How does a small protein grip a surface where hydrophobic patches lie among charges of both signs? That was the problem posed by a largely helical site on the NYN domain-containing protein from Helicobacter bilis. Covering such patches can also strip water from nearby charged groups, which then need suitable partners.

The target sequence was: MAVKRPRVAIVFDSENNAAQTRQRITTSMERVLRHGNVVLKAAFGFASKRLQQTYREYGITNYSRNGRIDTQKNIADMRICKYAKEHYREFDCLVIVSDDNDFTPLLTFLKEKGKRVVVYGTQKVGRMLLCESNEYYELRKVCQ

The starting design, a 67-residue minibinder with two helices, was: SLEKLIKKVEKYMEMHYKAYEKYEQRVKEGSDGSVSKEDYEDLKEFAEFMIKKYNKYRKKYKELKAQ

Co-folded model of the target and the binder:
Amino acid sequence: MAVKRPRVAIVFDSENNAAQTRQRITTSMERVLRHGNVVLKAAFGFASKRLQQTYREYGITNYSRNGRIDTQKNIADMRICKYAKEHYREFDCLVIVSDDNDFTPLLTFLKEKGKRVVVYGTQKVGRMLLCESNEYYELRKVCQ
Amino acid sequence: SLEKLIKKVEKYMEMHYKAYEKYEQRVKEGSDGSVSKEDYEDLKEFAEFMIKKYNKYRKKYKELKAQ
């Protein structure tokens, strides 16, 4: 009997420190392979030109807002939650790259649907987010 | 233990109510057209989702407290 590999979705909160450098995106994309087959890769929130280029290099679908529409009301977290709620049947494991406690209800929802939830964050990771996650990895700075 | 379960459910109640308040505030702020129609409707839907989750956990909380 063949062992089925988990299907993994990874989402980046572009407005959070955990996802704001090329190195942290690169480390996330290398580490995510440990969880199974990556079937969804998406980024949300305002992203610099440098981050957008890095997203393209890794085939990360960029849902970042760009333009003059006034959406500074922190909608990125809602859109990540909406994306995950729309696609959860397509994955077994979600990796979210963010420190933000505001994703904790999303983790609770996904666990109720039988999904594994993983957080890649920094030393500033929210306590509730950390405690609700099934697994946590700290994205440390690697280079000067 | 029952006591640990009650505390966990209470924490989930508080978490979802705070999320509801955040999205409801964003709905109020967006009612002047400062966000797109799609974003406004999504904010409303997410606020409704959060309050429904709060009510679910509130009901469970009451059931556990009655034991």
């Amino acid at each position: 009997m063949a062992v089925k590999r988990p299907r993994v979705a990874i989402v980046f909160d572009s407005e959070n420190n955990a996802a704001q450098t090329r190195q942290r995106i690169t480390t996330s994309m290398e580490r995510v392979l440990r969880h199974g087959n990556v079937v969804l890769k998406a980024a949300f929130g305002f992203a610099s030109k440098r981050l957008q280029q890095t997203y393209r290099e890794y085939g990360i679908t960029n849902y970042s807002r760009n333009g003059r529409i006034d959406t500074q009301k922190n909608i990125a977290d809602m859109r990540i939650c909406k994306y995950a709620k729309e696609h959860y049947r397509e994955f077994d494991c979600l990796v979210i790259v963010s420190d933000d406690n505001d994703f904790t209800p999303l983790l609770t929802f996904l666990k109720e649907k039988g999904k594994r939830v993983v957080v890649y964050g920094t030393q500033k990771v929210g306590r509730m987010l950390l405690c609700e996650s099934n697994e946590y990895y700290e994205l440390r700075k690697v280079c000067q | 233990s029952l006591e640990k379960l009650i505390k966990k459910v209470e924490k989930y109640m508080e978490m979802h109510y705070k999320a509801y308040e955040k999205y409801e505030q964003r709905v109020k702020e967006g009612s002047d057209g400062s966000v797109s129609k799609e974003d406004y409707e999504d904010l409303k839907e997410f606020a409704e989702f959060m309050i429904k989750k709060y009510n679910k956990y509130r009901k469970k909380y009451k059931e556990l407290k009655a034991q």

None of these binders was made or tested, so every structure and outcome was a prediction. A script chose the mutations, and each candidate was compared with the baseline, the best design up to that point.

## Candidate 1

Tyr12Arg, Val35Ile and Phe46Leu together ranked higher than the start. Arg12 still lay against the target's Thr108, but replaced a hydrogen bond to Glu132 with a salt bridge, which may have outweighed sitting near the target's positive Lys111. Leu46 preserved phenylalanine's contacts with target residues Met78, Cys81 and Lys85, while loop position 35 lost touch with the target's Lys73. All three mutations entered the baseline.

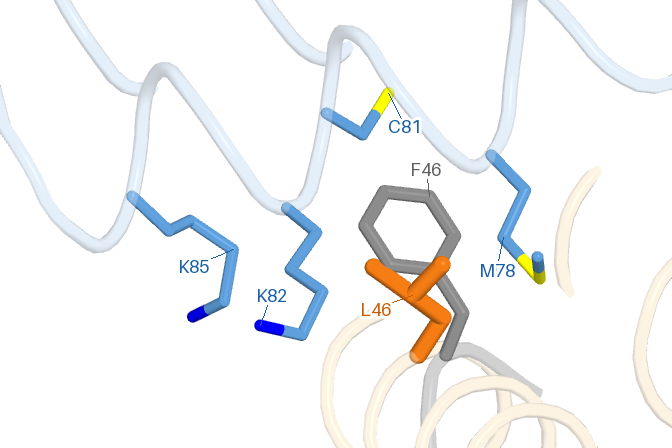
Phe46Leu beside target residues Met78, Cys81, Lys82 and Lys85, with the old side chain gray, the new one orange and the target's residues blue. The close-ups each come from a single predicted structure, whose polar contacts are dashed; some don't hold up in repeat predictions, and the text doesn't count them.

## Candidate 2

With Lys22Asp, Asp39Phe, Leu43Val and Met50Glu, the design ranked far lower and could not be placed reliably on the target. Lys22 had paired with the target's Asp77 and Asp102, so an acid there probably met repulsion. Phe39 removed the charge facing the target's Arg65 and Arg79, and Glu50 introduced one where methionine had covered its Pro105.

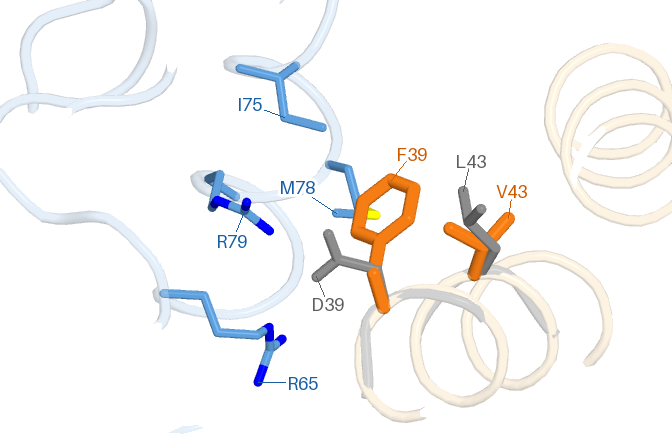
Asp39Phe and Leu43Val, overlaid on the baseline pose, near target residues Arg65, Met78 and Arg79.

## Candidate 3

Arg12Tyr, Lys22Glu, Arg26Lys and Phe49Glu ranked far lower, leaving the binding geometry uncertain. Again an acid replaced the lysine that had faced the target's Asp77 and Asp102. Another replaced Phe49, whose ring had rested on the target's Lys85 and Phe109. Repulsion and lost hydrophobic contact were both plausible causes.

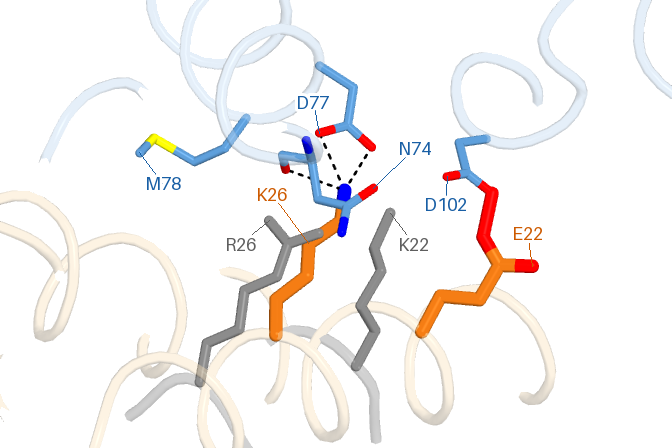
Arg26Lys and Lys22Glu with target residues Asn74, Asp77 and Asp102.

## Candidate 4

The combination of Arg12His, Arg26Asn and Lys53Ile ranked much lower, and no dependable complex emerged. The original residues had formed salt bridges with the target's Glu132, Asp77 and Glu112, respectively. Removing positive charge from both binder helices at once may have left too many target acids poorly partnered.

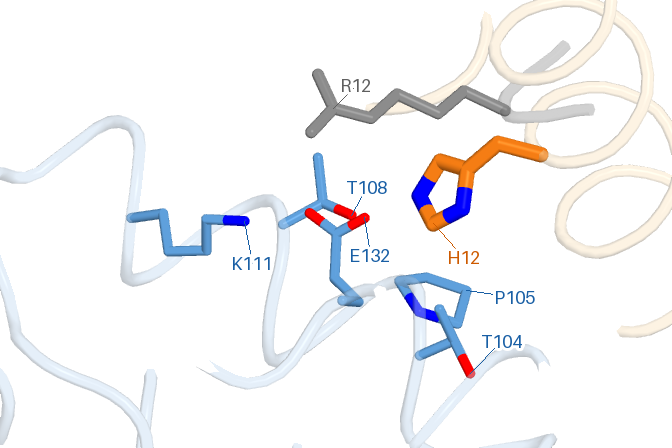
Arg12His, overlaid on the baseline pose, near target residues Thr108, Lys111 and Glu132.

## Candidate 5

Next came Tyr23Thr, Leu46Phe and Phe49Val, which ranked far lower without a trustworthy placement. Tyr23 had hydrogen-bonded to the target's Asp77 and leaned on Met78, while Phe49 had reached its Phe109. Short, branched replacements probably could not span those gaps, and they also suit helices less well. Phe46 simply restored the starting residue.

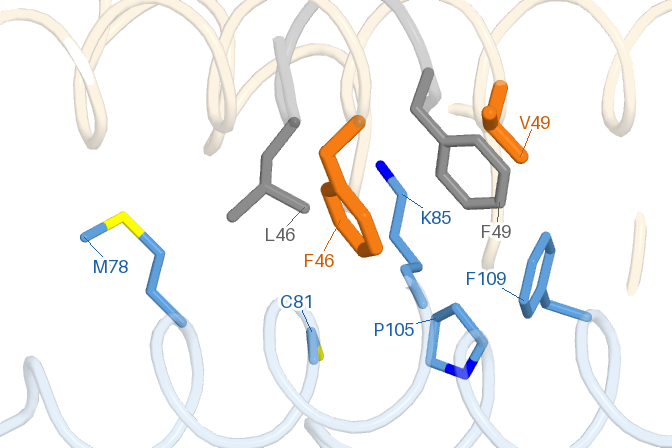
Leu46Phe and Phe49Val with target residues Met78, Cys81, Lys85 and Phe109.

## Candidate 6

A candidate carrying Arg12Lys, Arg26His, Leu43Ile and Tyr57His ranked far lower. Its position was unresolved, so only the old contacts offered clues. The shorter histidines may have failed to reproduce Arg26's salt bridge to the target's Asp77 and Tyr57's hydrogen bond to its Glu112.

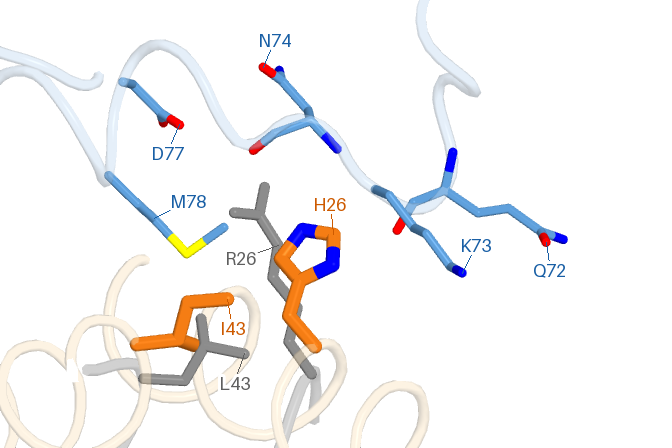
Arg26His and Leu43Ile with target residues Asn74, Asp77 and Met78.

## Candidate 7

Met15Ala, Glu29Asp, Leu43Ala and Lys56Glu ranked higher. On the first helix, Ala15 stayed against the target's Thr104 and Pro105 but gave up Met128, and position 29 had no lasting contact before or after. On the second, Ala43 only grazed the target's Met78, where leucine had nestled, and position 56 lost its salt bridge to the target's Glu112. These losses did not explain the gain, though they suggested that those contacts were dispensable. All four mutations were carried forward.

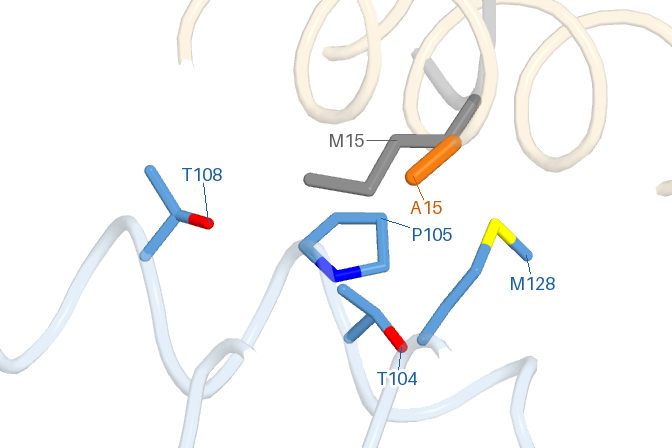
Met15Ala with target residues Thr104, Pro105, Thr108 and Met128.

## Candidate 8

His16Leu, Ala19Arg and Glu45Trp ranked far lower than the new baseline, with no clear docking arrangement. His16 had covered the target's Pro105 and Thr108, and Glu45 had paired with its Lys82. Ala19 had just brushed the same proline, so arginine may have crowded the interface.

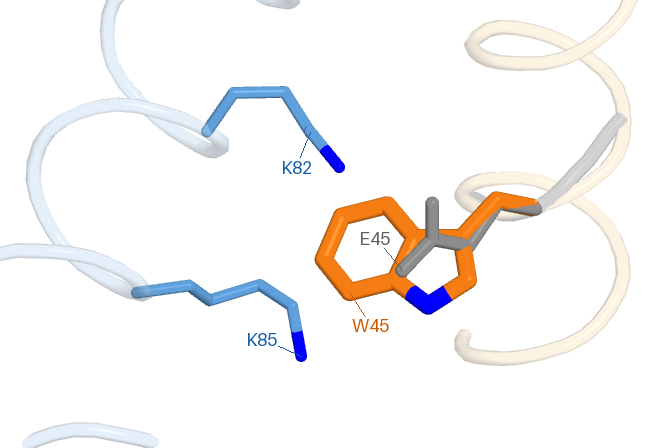
Glu45Trp, overlaid on the baseline pose, near target residues Lys82 and Lys85.

## Candidate 9

Arg26Ile, Ser34Phe, Glu45Asn and Leu46Met ranked about level with the baseline, which was retained. Position 26 exchanged a salt bridge to the target's Asp77 and a hydrogen bond to its Asn74 backbone for packing against Asn74 and Ile75. Asn45 lost the pairing with the target's Lys82, Met46 traded the target's Met78 for Lys82 and Lys85, and Phe34 found no stable partner. New packing may have offset the polar losses.

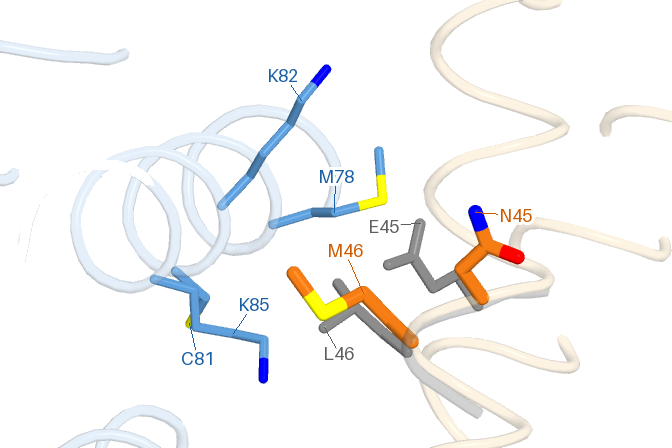
Leu46Met and Glu45Asn with target residues Met78, Cys81, Lys82 and Lys85.

## Candidate 10

After Arg12Glu, Asp39Ser, Met50Gln and Lys53Arg, the design ranked far lower and lacked a reliable pose. Glu12 reversed the charge that had paired with the target's Glu132, and Ser39 removed the one facing its Arg79. Gln50 also put a polar group where methionine had met the target's Pro105. Any of these could have contributed.

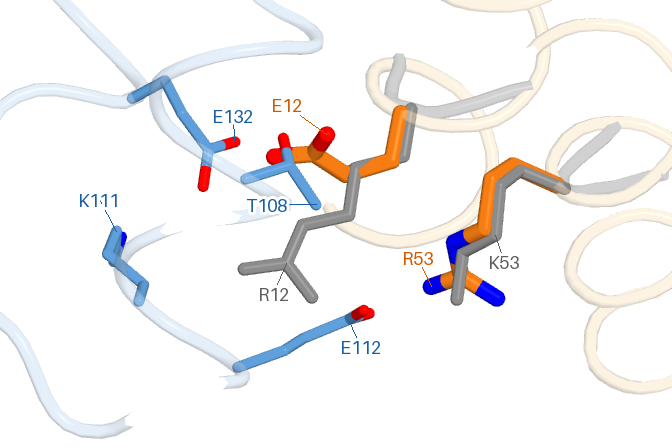
Arg12Glu and Lys53Arg, overlaid on the baseline pose, near target residues Lys111, Glu112 and Glu132.

## Candidate 11

His16Tyr, Arg26Lys, Ser34Glu and Glu45Tyr ranked much lower. Lys26 kept arginine's charge but not its bonds to the target's Asn74 and Asp77. Tyr45 swapped a salt bridge with the target's Lys82 for a hydrogen bond to Lys85. Tyr16 gained hydrogen bonds to the target backbone, yet neighboring Ala15 came away from the target's Thr104 and Pro105, perhaps displaced by the larger ring.

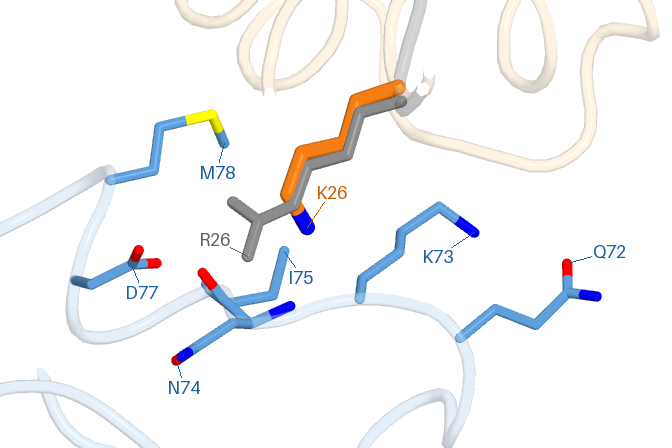
Arg26Lys with target residues Lys73, Asn74, Asp77 and Met78.

## Candidate 12

Together, Ala19Ile, Asp39Glu, Phe49Asp and Tyr57His ranked far lower. Ile19 gained packing against the target's Asp102 and Pro105, and Asp49 paired with its Lys85. However, position 49 left the target's Phe109, Glu39 left its Met78, and His57 lost the hydrogen bond to its Glu112. The new contacts apparently could not compensate.

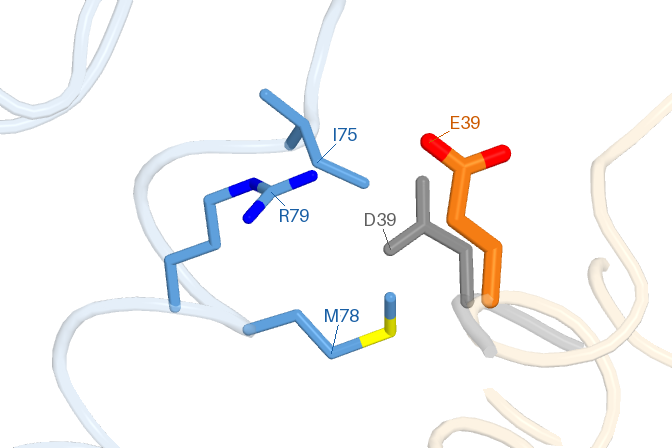
Asp39Glu with target residues Ile75, Met78 and Arg79.

## Candidate 13

Tyr23Ile, Leu46Met and Tyr57Phe ranked far lower, and the binder shifted on the target. Ile23 lost tyrosine's contacts with the target's Asp77 and Met78. Phe57, lacking the hydroxyl that had bonded to the target's Glu112, settled against its Thr104, Pro105, Thr108 and Met128. Since Met46 had been tolerated in candidate 9, the missing tyrosines were the likelier cause.

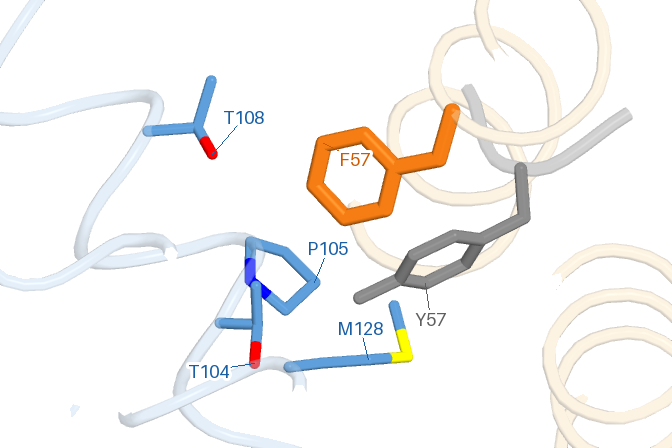
Tyr57Phe, with the old binder overlaid on the new pose, near target residues Thr104, Pro105, Thr108 and Met128.

## Candidate 14

With Ala15Arg, Arg26Gln and Asp42Val, the candidate ranked lower. Arg15 reached the target's Glu132 and Met128 but left Pro105. Gln26 only skimmed the surface, and Val42 kept aspartate's packing without its salt bridge to the target's Lys82. The charge pairing gained at position 15 seemingly did not repay that lost at 26 and 42.

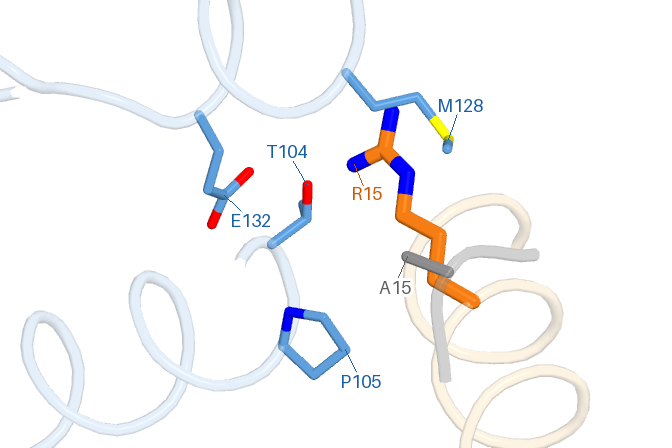
Ala15Arg with target residues Thr104, Pro105, Met128 and Glu132.

## Candidate 15

His16Arg, Tyr23Val and Phe49Met ranked much lower, yielding no credible placement. Each removed a ring that had lain against the target: His16 at Pro105 and Thr108, Tyr23 at Met78, and Phe49 at Phe109. Flexible or shorter side chains probably matched those surfaces less well.

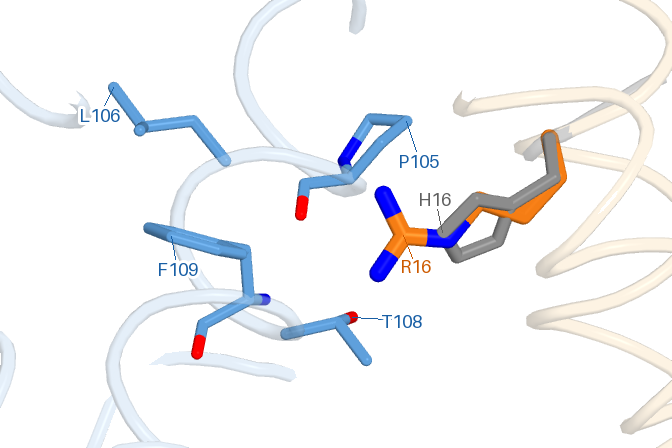
His16Arg, overlaid on the baseline pose, near target residues Pro105, Thr108 and Phe109.

## Candidate 16

Lys11Arg, Arg26Ile and Phe49Tyr ranked higher and were carried forward. Arg11 rested on the target's Cys131, which lysine had hardly reached, despite approaching its positive Arg127. Ile26 again traded polar bonds for packing against the target's Asn74 and Ile75, and the binder's Tyr23 lost its hydrogen bond to Asp77. Tyr49 touched the target's Phe109 more lightly than phenylalanine had. Added packing may have helped, but no mutation was isolated.

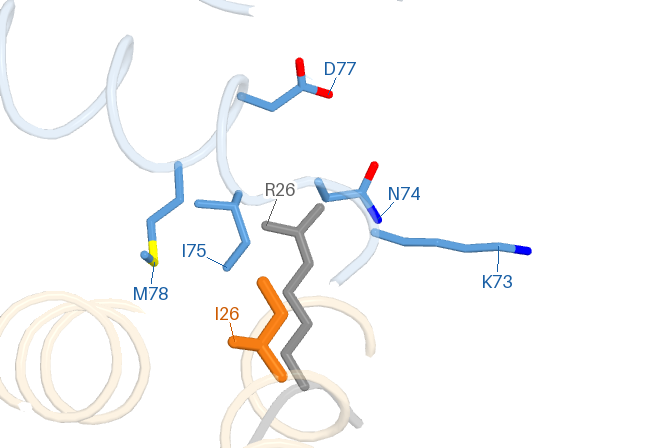
Arg26Ile with target residues Asn74, Ile75 and Asp77.

## Candidate 17

Lys22Arg, Ala43Glu and Lys53Glu ranked far lower, and the complex was poorly defined. Glu53 probably repelled the target's Glu112, formerly lysine's partner, while Glu43 brought charge near its hydrophobic Met78. Arg22 preserved the charge that had faced the target's Asp77 and Asp102, so its part was unclear.

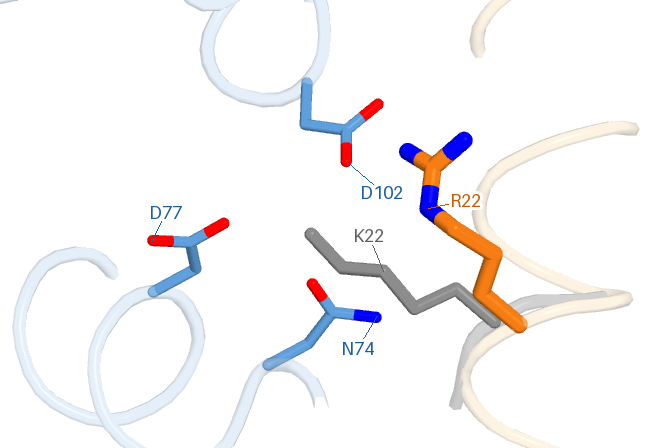
Lys22Arg, overlaid on the baseline pose, near target residues Asn74, Asp77 and Asp102.

## What the predictions favored

Candidate 16 was the best design overall, ranking far higher than the start, with a confidently predicted interface.

Its sequence was: SLEKLIKKVERRMEAHYKAYEKYEQIVKDGSDGSISKEDYEDAKELAEYMIKKYNEYRKKYKELKAQ

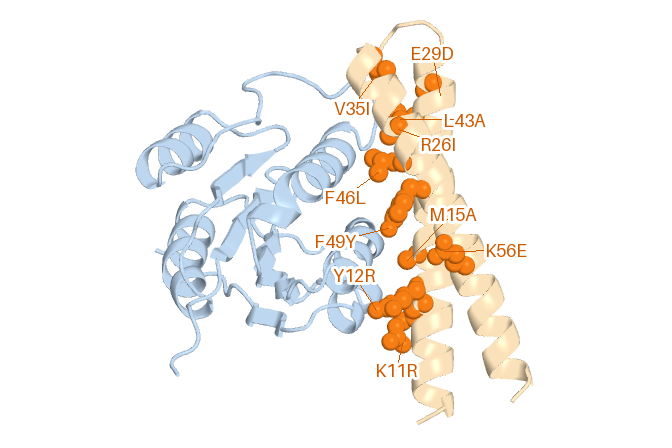
The final complex, with the target pale blue, the binder pale orange and side chains that differ from the start as orange spheres.

Because mutations always came in groups, the lessons for single positions remained inferences. The predictions favored charges matched to their local partners: the binder's Arg12 with the target's Glu132, Lys22 with Asp77 and Asp102, and Lys53 with Glu112. Acids on the second helix answered the target's bases, Asp39 facing Arg79, and Asp42 and the more dispensable Glu45 facing Lys82.

They also favored close packing. The binder's Tyr23 and Leu46 covered the target's Met78, while Ala15, His16 and Met50 gathered around its Pro105. Tyr57 offered a ring to the target's Thr108 and a hydroxyl to its Glu112. Binder position 26 accepted either a bridging arginine or a packing isoleucine, alanine sufficed at 43, and the higher-ranking designs kept an aromatic ring at 49.

The changes to avoid, by these predictions, were reversing the charges at binder positions 12, 22 and 53, placing acids at 43, 49 or 50, and replacing Tyr23 with a short, branched residue.